Designing an antibody against a bacterial nucleotidyl transferase domain

The target is a bacterial protein containing a polymerase nucleotidyl transferase domain.

Target sequence: MDSRADIIEQLKIFRKNLEKRIHVDRVIFFGSRVSGGPGGDSDIDLIVVSEDFAGKRFRHRPLGFYDYWTLEYPVDFLCYTTEEFDKLKDQVTIVRNAVDTGVEIS

The binder is an antibody Fv, which starts as: VH: QVQLRESGPGLVKPSQTLSLTCTVSGDSVSSRGSHWNWIRQRPGRGLEWIGYIYYQGSTEYNPSLRSRIAISLETAKNQLSLRLSSVSAADTAIYYCARASRLEYGEINYLAIDFWGQGTLVTVSS VL: DIQMTQSPSSLSASVGDRVTITCRASHNVSIDLNWYQQKPGKAPKLLIYAASALHSGVPSRFSGSGSRTDFTLTISSLQPEDFAAYYCQQAFSSTLTFGQGTRLEIK

Modelled complex:
């Protein structure tokens, strides 16, 4: 079972690889694995923000991301354009909660 | 038209630092999504990737050389640079700078080195 | 670190021949595999990216195929200007690696 710090380091590598495919504005690690919820049966929750999602159907936005996924945990990607993210982060949404409580992966 | 040109001393003494500059024209080193690379080719040998710097400043280096490499951008001069410390005869090579870009295939972009400088020979000798 | 192994190291062929060069990765690289051509005394140039996509201006006699660990570059009818060194290169890992190269000579 990886520590939170180990997961964060692996996510930094994931972000670097992702930047070979799209321009990555932000990656935010959030959810139960950050806030101390259930143990090893929870998914890793990630918000990915990129202008490159514009014009793509929501379900197609993470296409190709799993090629770089080497962590031994399931992952849920929430992929927003910069405009969508900016709007949602200022409202009472899961996005605002992720910004307030999550870990920025840089 | 994008052009890259390497410059620097052609002869470096052992144990010193090799310093090269790459001047970019027809494009900006700050271009969104660009990965600026250094690659070398020892006499009679194949291509060896040294490292890249991403347009926002983050770097990745060849693990076998990592402790001796520094790559940086000088955006005001539209240049990238390579410093390789503690050189030996094994570092004698033609050094290339190169741009890698995200090229579209289907709905996904893929990184590839789409422009290369002409290369500059650096000899490490006493 | 992902190692790339090309085969053969060199080959001789005649104009008009069909030529195949292979590249094997030590780890799965998906289709993040590029091919470069380097003529003597010149810088390399990109031929193929994403395993099979022809770069702009590359003649259609060049083709690429493969995924994961096994890749091929094919020249369907060799021309005099195709005598060069060829390199595969993976772009899947955070660090990039080239194959050792294949030298194609005229018979």
């Amino acid at each position: 079972m990886d520590s939170r710090a180990d997961i964060i380091e692996q996510l930094k590598i994931f972000r670097k690889n992702l930047e070979k495919r799209i321009h990555v504005d932000r990656v935010i690690f959030f959810g139960s694995r950050v806030s101390g919820g259930p143990g090893g049966d929870s998914d890793i929750d990630l918000i990915v923000v990129s202008e490159d999602f514009a014009g793509k159907r929501f379900r197609h936005r993470p296409l190709g991301f799993y090629d770089y996924w080497t962590l031994e945990y399931p992952v849920d990607f929430l992929c927003y354009t910069t405009e969508e993210f900016d709007k949602l982060k200022d409202q009472v949404t899961i996005v605002r909660n992720a910004v307030d409580t999550g870990v920025e992966i840089s | 038209q994008v052009q890259l040109r390497e410059s620097g001393p052609g002869l470096v003494k052992p144990s010193q630092t090799l310093s090269l500059t790459c001047t970019v024209s027809g494009d900006s080193v700050s271009s969104r999504g660009s990965h600026w690379n250094w690659i070398r080719q020892r006499p009679g040998r194949g291509l060896e990737w040294i490292g890249y710097i991403y347009y926002q400043g983050s770097t990745e280096y060849n693990p076998s050389l990592r402790s001796r490499i520094a790559i940086s951008l000088e955006t005001a001069k539209n240049q990238l640079s390579l410093r390789l410390s503690s050189v030996s005869a094994a570092d004698t090579a033609i050094y290339y700078c190169a741009r890698a870009s995200r090229l579209e295939y289907g709905e996904i972009n893929y990184l590839a080195i789409d422009f290369w400088g002409q290369g500059t020979l650096v000899t490490v000798s006493s | 670190d992902i190692q790339m192994t090309q085969s053969p190291s060199s080959l001789s062929a005649s104009v008009g021949d069909r030529v195949t060069i292979t590249c094997r990765a030590s780890h799965n690289v998906s289709i993040d595999l590029n091919w470069y051509q380097q003529k003597p005394g010149k810088a390399p140039k990109l031929l193929i990216y994403a395993a099979s996509a022809l770069h702009s201006g590359v003649p259609s006699r060049f083709s690429g195929s493969g995924s994961r660990t096994d890749f091929t570059l094919t020249i369907s009818s060799l021309q005099p200007e195709d005598f060069a060194a060829y390199y595969c290169q993976q772009a899947f890992s955070s660090t990039l690696t080239f194959g050792q190269g294949t030298r194609l000579e005229i018979k």

The site centers on the target's helical stretch from Lys16 to Arg21 and the loop residues Ile22 and His23, with Glu51, Lys56, Leu63, Asp67 and Tyr68 around them. Antibody residues carry H: (heavy chain) or L: (light chain), and target residues have no prefix. Numbering is sequential along each chain, not an antibody scheme.

All structures here are modelled, and all binding effects are computed from them rather than measured. Each variant is made from, and compared with, the best design so far, called the parent sequence.

1. H:Glu107, in CDR-H3, packs against Leu63 and hydrogen-bonds to Lys56 through its backbone, while H:Ile113 has no lasting contact. What do H:Glu107Asp and H:Ile113Phe do to predicted binding? It becomes stronger, and both are kept. The shorter aspartate only grazes Leu63 and the phenylalanine stays off the target, but CDR-H2 gains hydrogen bonds to Arg15, Val24 and Asp25. A small shift in fit may be responsible, though neither substitution can be credited alone.

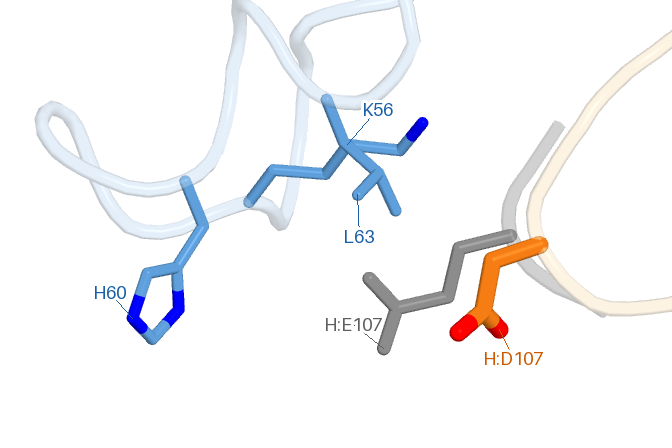
H:Glu107Asp near Lys56, His60 and Leu63, with the old side chain gray, the new one orange and target residues blue. Each close-up shows one of several predicted models, with close polar atoms joined by dashes; the description keeps to bonds found in a majority of the models.

2. H:Tyr55, in CDR-H2, hydrogen-bonds to Asp25. L:Phe92, in CDR-L3, rests against Tyr68 and bonds to Lys20 through its backbone. Would one anticipate a drop in predicted binding from H:Tyr55Trp with L:Phe92His? Yes, weaker binding is predicted, so the parent sequence stays. The tryptophan trades Asp25 for packing on His23, and the histidine keeps the backbone bond but leaves Tyr68. Either lost contact could contribute.

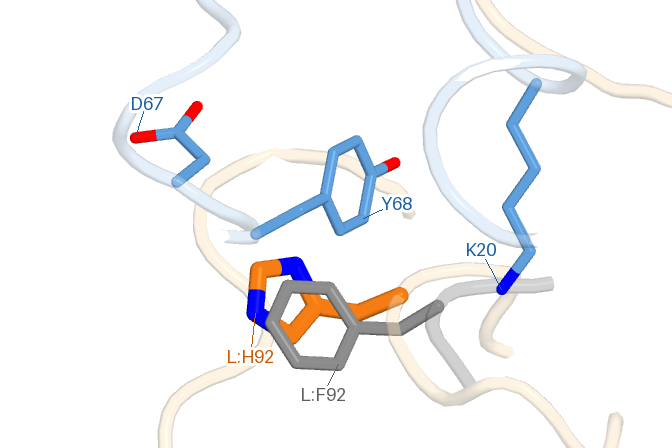
L:Phe92His with Lys20, Asp67 and Tyr68.

3. H:Gly33, in CDR-H1, just brushes His23. If your budget covers only predicted improvements, does H:Gly33Ser qualify? It does, and it is carried forward. The serine makes no steady contact itself, but H:Arg32, H:Tyr54 and H:Tyr55 gather on His23 as the bonds to Arg15, Val24 and Asp25 disappear. Replacing flexible glycine may settle the loop.

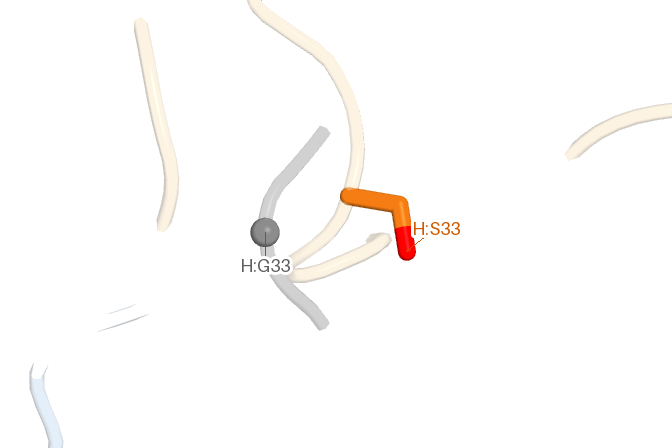
H:Gly33Ser, with the old binder laid onto the new pose and no target residue close enough to draw.

4. H:Thr59 bonds to Lys16 through its backbone. H:Arg102, in CDR-H3, lies along Lys20 to His23 and hydrogen-bonds to the backbone of Glu19 and Ile22. Is H:Thr59Val with H:Arg102Glu neutral for predicted binding? No, it is severely detrimental and is dropped. No reliable complex emerges. Glutamate cannot donate hydrogen bonds to backbone carbonyls as arginine does, which is a plausible cause, although the valine may contribute.

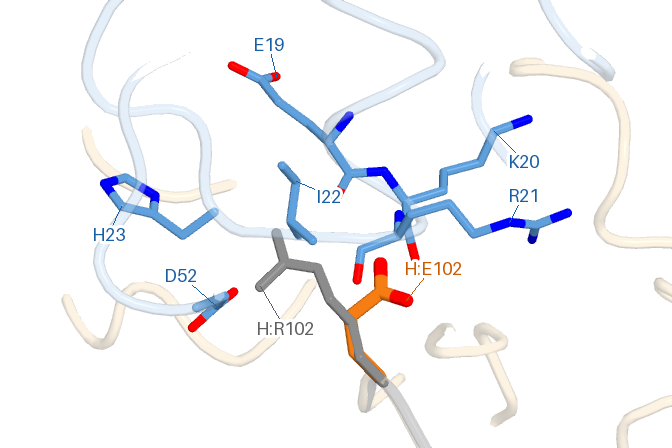
H:Arg102Glu laid onto the earlier design's pose, with Glu19 through His23 and Asp52.

5. H:Tyr55 now packs against His23, and H:Leu111, in CDR-H3, against Lys20. How does H:Tyr55Asn with H:Leu111Glu fare in the prediction? Far worse, and the parent sequence stands. The model cannot place the antibody with confidence. Glutamate might seem a natural partner for lysine, but leucine probably covers its hydrocarbon stem, where a charge would be costly. The loss of the tyrosine ring may also matter.

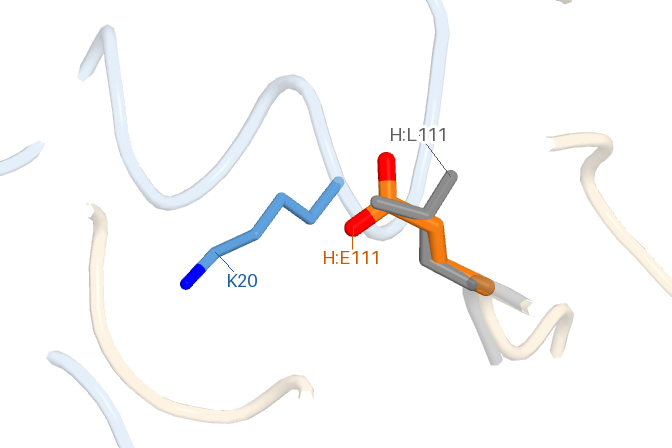
H:Leu111Glu laid onto the earlier design's pose, beside Lys20.

6. In CDR-H1, H:Ser33 has no stable contact and H:His35 only skims Glu19. What consequence do H:Ser33Asp and H:His35Phe have? Predicted binding strengthens, and this becomes the parent sequence. The aspartate hydrogen-bonds to His23, as H:Arg102 now does too, and the phenylalanine packs against Glu19. H:Tyr54 and H:Tyr55 let go of His23. Both new side chains engage the target, so either could account for the gain.

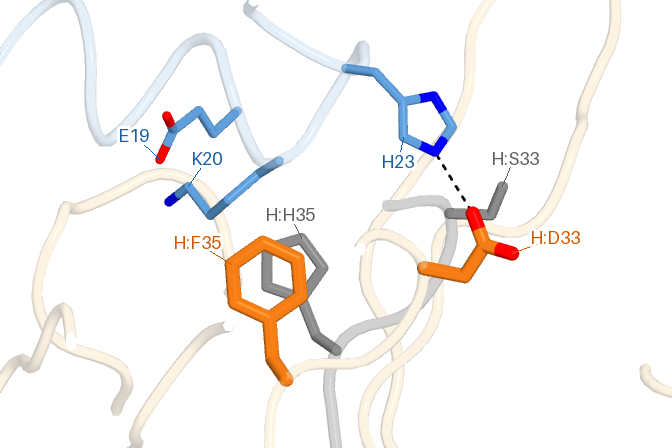
H:Ser33Asp and H:His35Phe with Glu19, Lys20 and His23.

7. H:Arg32 touches His23, bonds to the Val24 backbone and forms a salt bridge with Asp25. H:Tyr54 packs against Glu19, and H:Arg102 spans Glu19 to His23. Would one expect H:Arg32Ile, H:Tyr54His and H:Arg102Tyr together to bind less well? Yes, much weaker binding is predicted, and they are discarded. There is no trustworthy pose to inspect. Tyrosine probably cannot reproduce the backbone bonds of H:Arg102, but the three effects cannot be separated.

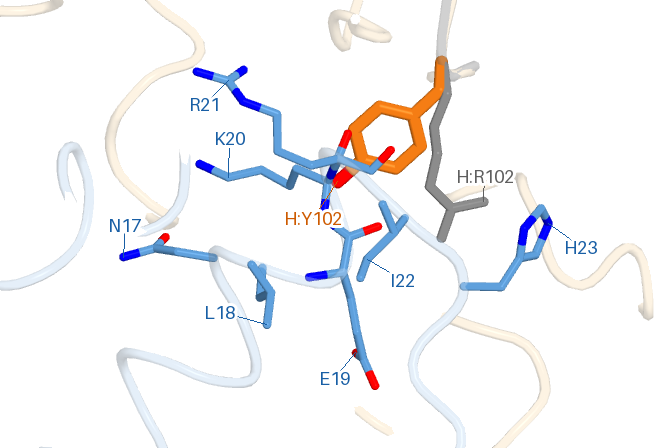
H:Arg102Tyr laid onto the earlier design's pose, with Asn17 through His23.

8. L:Phe92 lies against Asp67 and Tyr68, with its backbone bonded to Lys20. Does L:Phe92Lys earn a place as an improvement? It doesn't; predicted binding is about flat, so phenylalanine stays. Lysine preserves those contacts and adds a hydrogen bond to the Asp67 backbone, while L:Ser94 loses its bond to Asn17. A long aliphatic stem can apparently stand in for the ring.

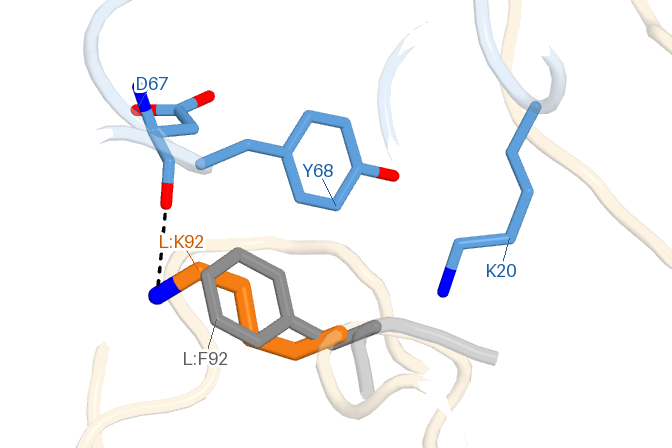
L:Phe92Lys with Lys20, Asp67 and Tyr68.

9. H:Arg32 still reaches His23, Val24 and Asp25. Is H:Arg32Gly a neutral change? Yes, roughly neutral in the prediction, and the parent sequence is retained. Glycine scarcely reaches His23, which exchanges its hydrogen bonds with H:Asp33 and H:Arg102 for one with H:Tyr55. The lost salt bridge seems to be worth little, perhaps because water competes for charges at the rim.

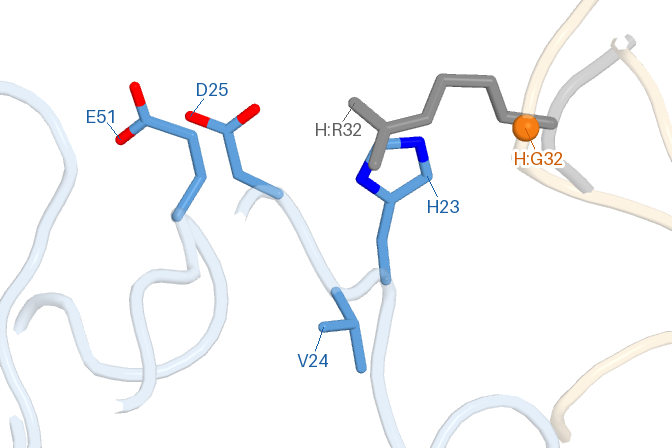
H:Arg32Gly with His23, Val24, Asp25 and Glu51.

10. H:Tyr110, in CDR-H3, packs against Arg21. How does H:Tyr110Asp compare with the parent sequence? It is predicted to fare worse and is set aside. Despite its opposite charge, the aspartate finds no lasting contact, and H:Ile108 comes away from Leu63. Arg21 seems better served here by a broad aromatic face than by a short acid.

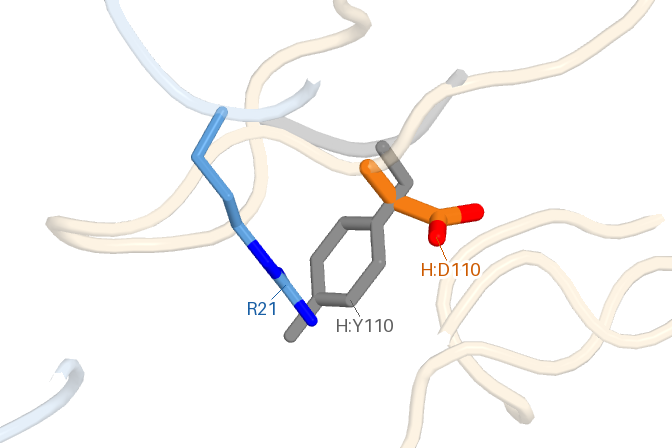
H:Tyr110Asp beside Arg21.

11. H:Arg102 holds the stretch from Glu19 to His23, and L:Phe92 touches Lys20, Asp67 and Tyr68. What do H:Arg102Gln and L:Phe92Tyr do to modelled binding? It becomes much weaker, and neither is kept. The antibody adopts a different pose, with the glutamine at Thr93 and Ile94 and the tyrosine's backbone bonded to Gln91. Since position L:92 tolerates lysine, losing the arginine is the likelier cause.

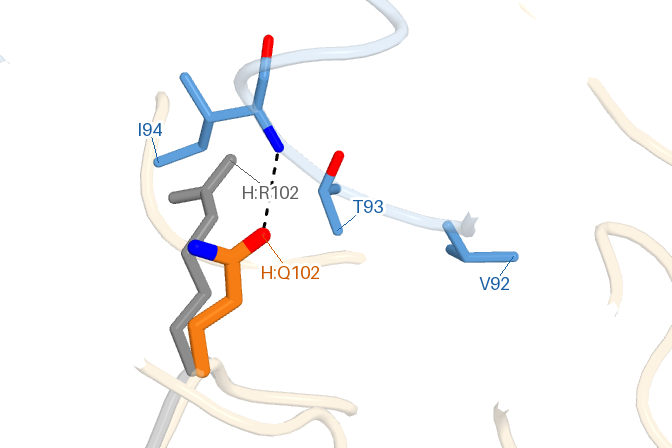
H:Arg102Gln near Val92, Thr93 and Ile94, with the old binder laid onto the new pose.

12. L:Ser30, in CDR-L1, makes only glancing contact with Asp67. Would one anticipate a drop in predicted binding from L:Ser30Gly? No, comparable binding is predicted, and serine remains. Glycine has no steady contact, which suggests the hydroxyl contributes little.

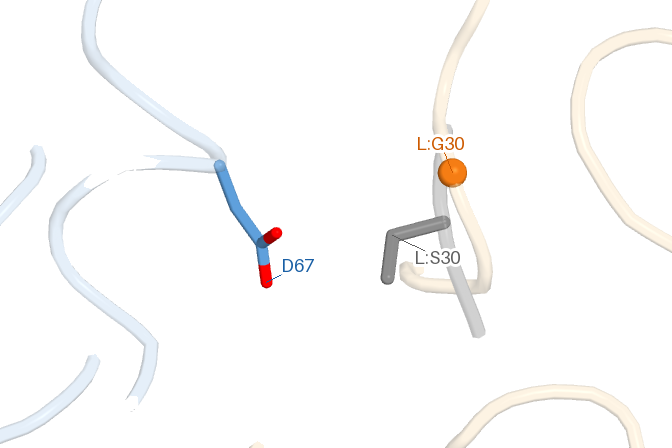
L:Ser30Gly near Asp67.

13. H:Tyr55 has no persistent contact in this parent sequence, and L:Ser30 still grazes Asp67. Would H:Tyr55Trp with L:Ser30Ile make the cut as an improvement? It wouldn't; computed binding is about level, and the pair is left behind. The tryptophan stays clear of the target, while the isoleucine packs against Asp67. Extra hydrophobic bulk beside an acid apparently buys little.

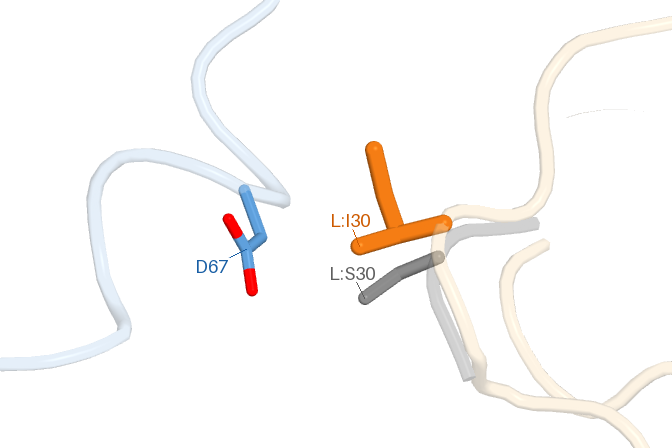
L:Ser30Ile near Asp67.

14. H:Phe35 packs against Glu19, and H:Tyr110 against Arg21. Is H:Phe35Leu with H:Tyr110Arg neutral? No, it is predicted to be strongly detrimental, so both aromatics stay. The leucine shifts to Lys20, and the arginine leaves Arg21 for a salt bridge with Asp67 and a hydrogen bond to Tyr68. H:Arg102 loses its bond to Ile22, and H:Ile108 its packing on Leu63. The new polar contacts probably cannot repay the lost ring packing and the disturbance to CDR-H3.

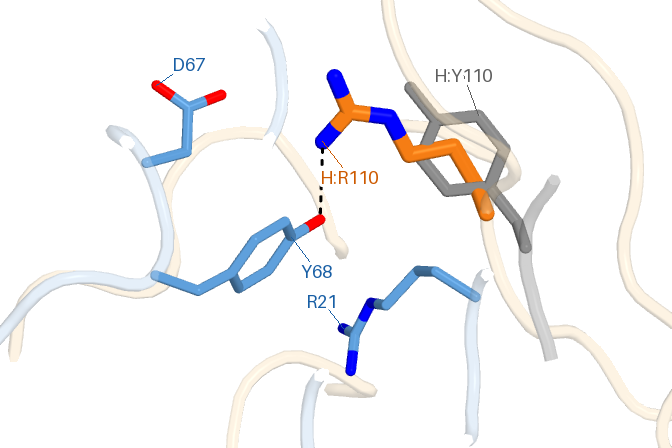
H:Tyr110Arg with Arg21, Asp67 and Tyr68.

15. H:Arg32 reaches His23 to Asp25, H:Arg102 spans Glu19 to His23, and L:Phe92 meets Lys20, Asp67 and Tyr68. How does the combination of H:Arg32Lys, H:Arg102Asn and L:Phe92Gly fare? Far worse in the model, and it is not adopted. The pose changes: the lysine pairs with Asp45, the asparagine holds nothing steadily and the glycine brushes Gln91. Losing H:Arg102 is again a suspect, though stripping the side chain from L:92 may add to the damage.

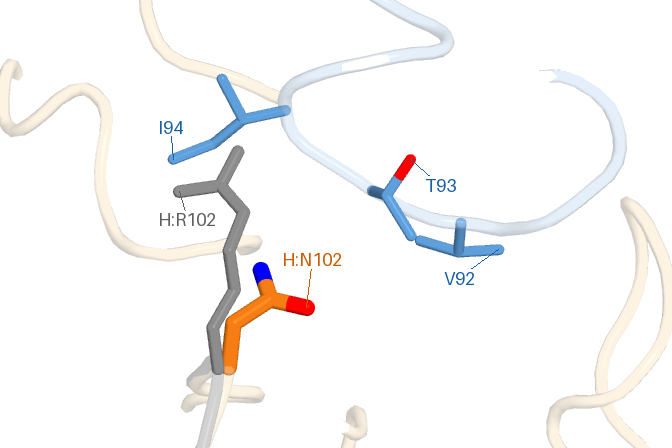
H:Arg102Asn near Val92, Thr93 and Ile94, with the old binder laid onto the new pose.

16. H:Leu111 sits against Lys20. What consequence does H:Leu111Tyr have? Predicted binding weakens, so leucine is retained. Tyrosine still packs on Lys20, but L:Phe92 loses its backbone bond to that lysine and H:Ile108 slips off Leu63. The larger, more polar side chain probably crowds a spot that suits a compact hydrophobe.

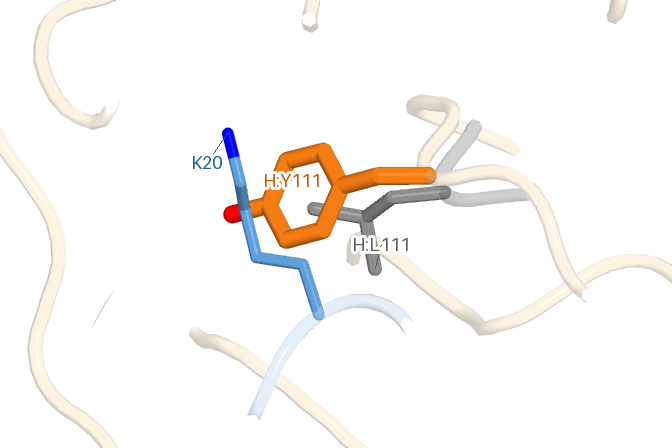
H:Leu111Tyr beside Lys20.

17. H:Tyr110 rests against Arg21. Would one expect H:Tyr110Trp to bind less well? No, similar binding is expected, and the parent sequence is unchanged. Tryptophan keeps the packing, although H:Asn109 loses a backbone bond to Arg21 and L:Phe92 parts from Tyr68. Either ring seems able to supply the flat surface that suits arginine.

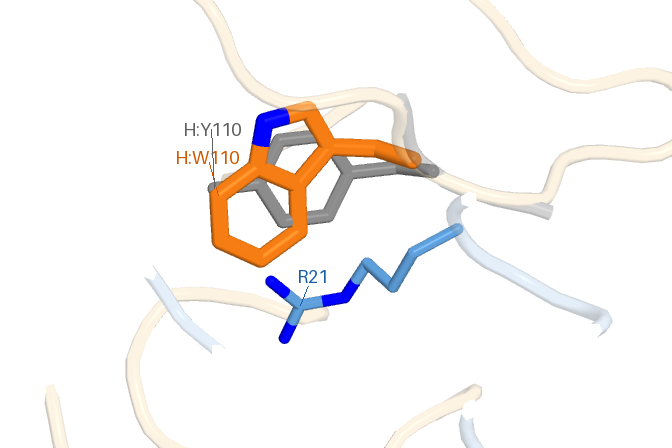
H:Tyr110Trp beside Arg21.

18. H:Ser34 has no steady contact, H:Glu60 in CDR-H2 packs and forms a salt bridge with Lys16, and L:Ser93 bonds to Lys20 through its backbone. Do H:Ser34Leu, H:Glu60Asp and L:Ser93Gly together qualify as an improvement? They do; predicted binding goes up, and all are kept. The leucine stays off the target, the aspartate retains the salt bridge and the glycine retains the backbone bond. H:Arg32 pairs with Glu51 and H:Tyr54 bonds to His23, while H:Asp33 leaves His23 and sits near the like-charged Asp52. These mixed changes do not clearly explain the gain.

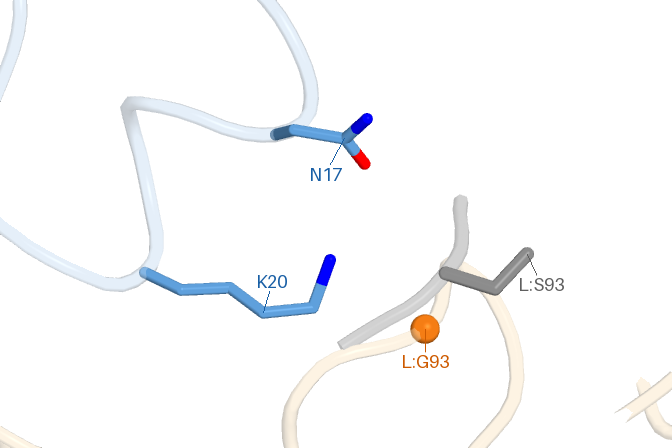
L:Ser93Gly with Asn17 and Lys20.

Variant 18 is the best design overall, with a confidently modelled interface and far better predicted binding than the start. It carries H:Gly33Asp (by way of serine), H:Ser34Leu, H:His35Phe, H:Glu60Asp, H:Glu107Asp, H:Ile113Phe and L:Ser93Gly.

Final sequence: VH: QVQLRESGPGLVKPSQTLSLTCTVSGDSVSSRDLFWNWIRQRPGRGLEWIGYIYYQGSTDYNPSLRSRIAISLETAKNQLSLRLSSVSAADTAIYYCARASRLEYGDINYLAFDFWGQGTLVTVSS VL: DIQMTQSPSSLSASVGDRVTITCRASHNVSIDLNWYQQKPGKAPKLLIYAASALHSGVPSRFSGSGSRTDFTLTISSLQPEDFAAYYCQQAFGSTLTFGQGTRLEIK

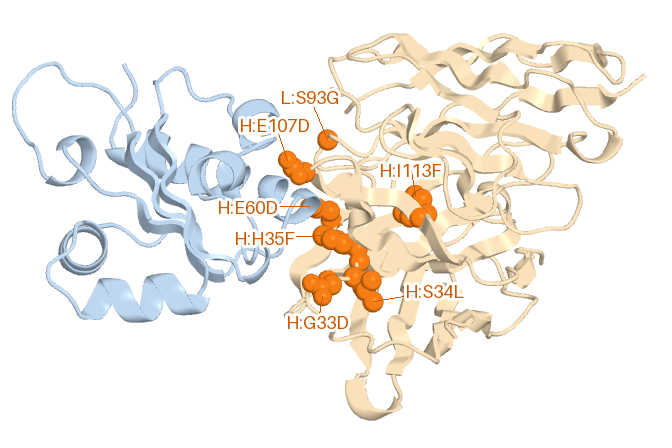
The final complex, with the target pale blue, the binder pale orange and side chains that differ from the start as orange spheres.

The predictions favor a binder built around the target's stretch from Glu19 to His23. Arginine at H:102 appears central, bonding to the target's backbone: every variant lacking it loses or changes its pose, though each also carries other substitutions. The models prefer an aromatic ring at H:110 against Arg21 and a compact hydrophobe at H:111 against Lys20. The best design also places phenylalanine at H:35 against Glu19 and an acid at H:60 opposite Lys16, although neither is tested alone.

At L:92, the predictions accept either phenylalanine or lysine, each large enough to lie against Asp67 and Tyr68. H:32 and L:30 are forgiving, and both tolerate glycine. Avoid replacing H:Arg102, enlarging H:Leu111 to tyrosine, or trading the packing at H:110 and H:111 for charges, however complementary they look.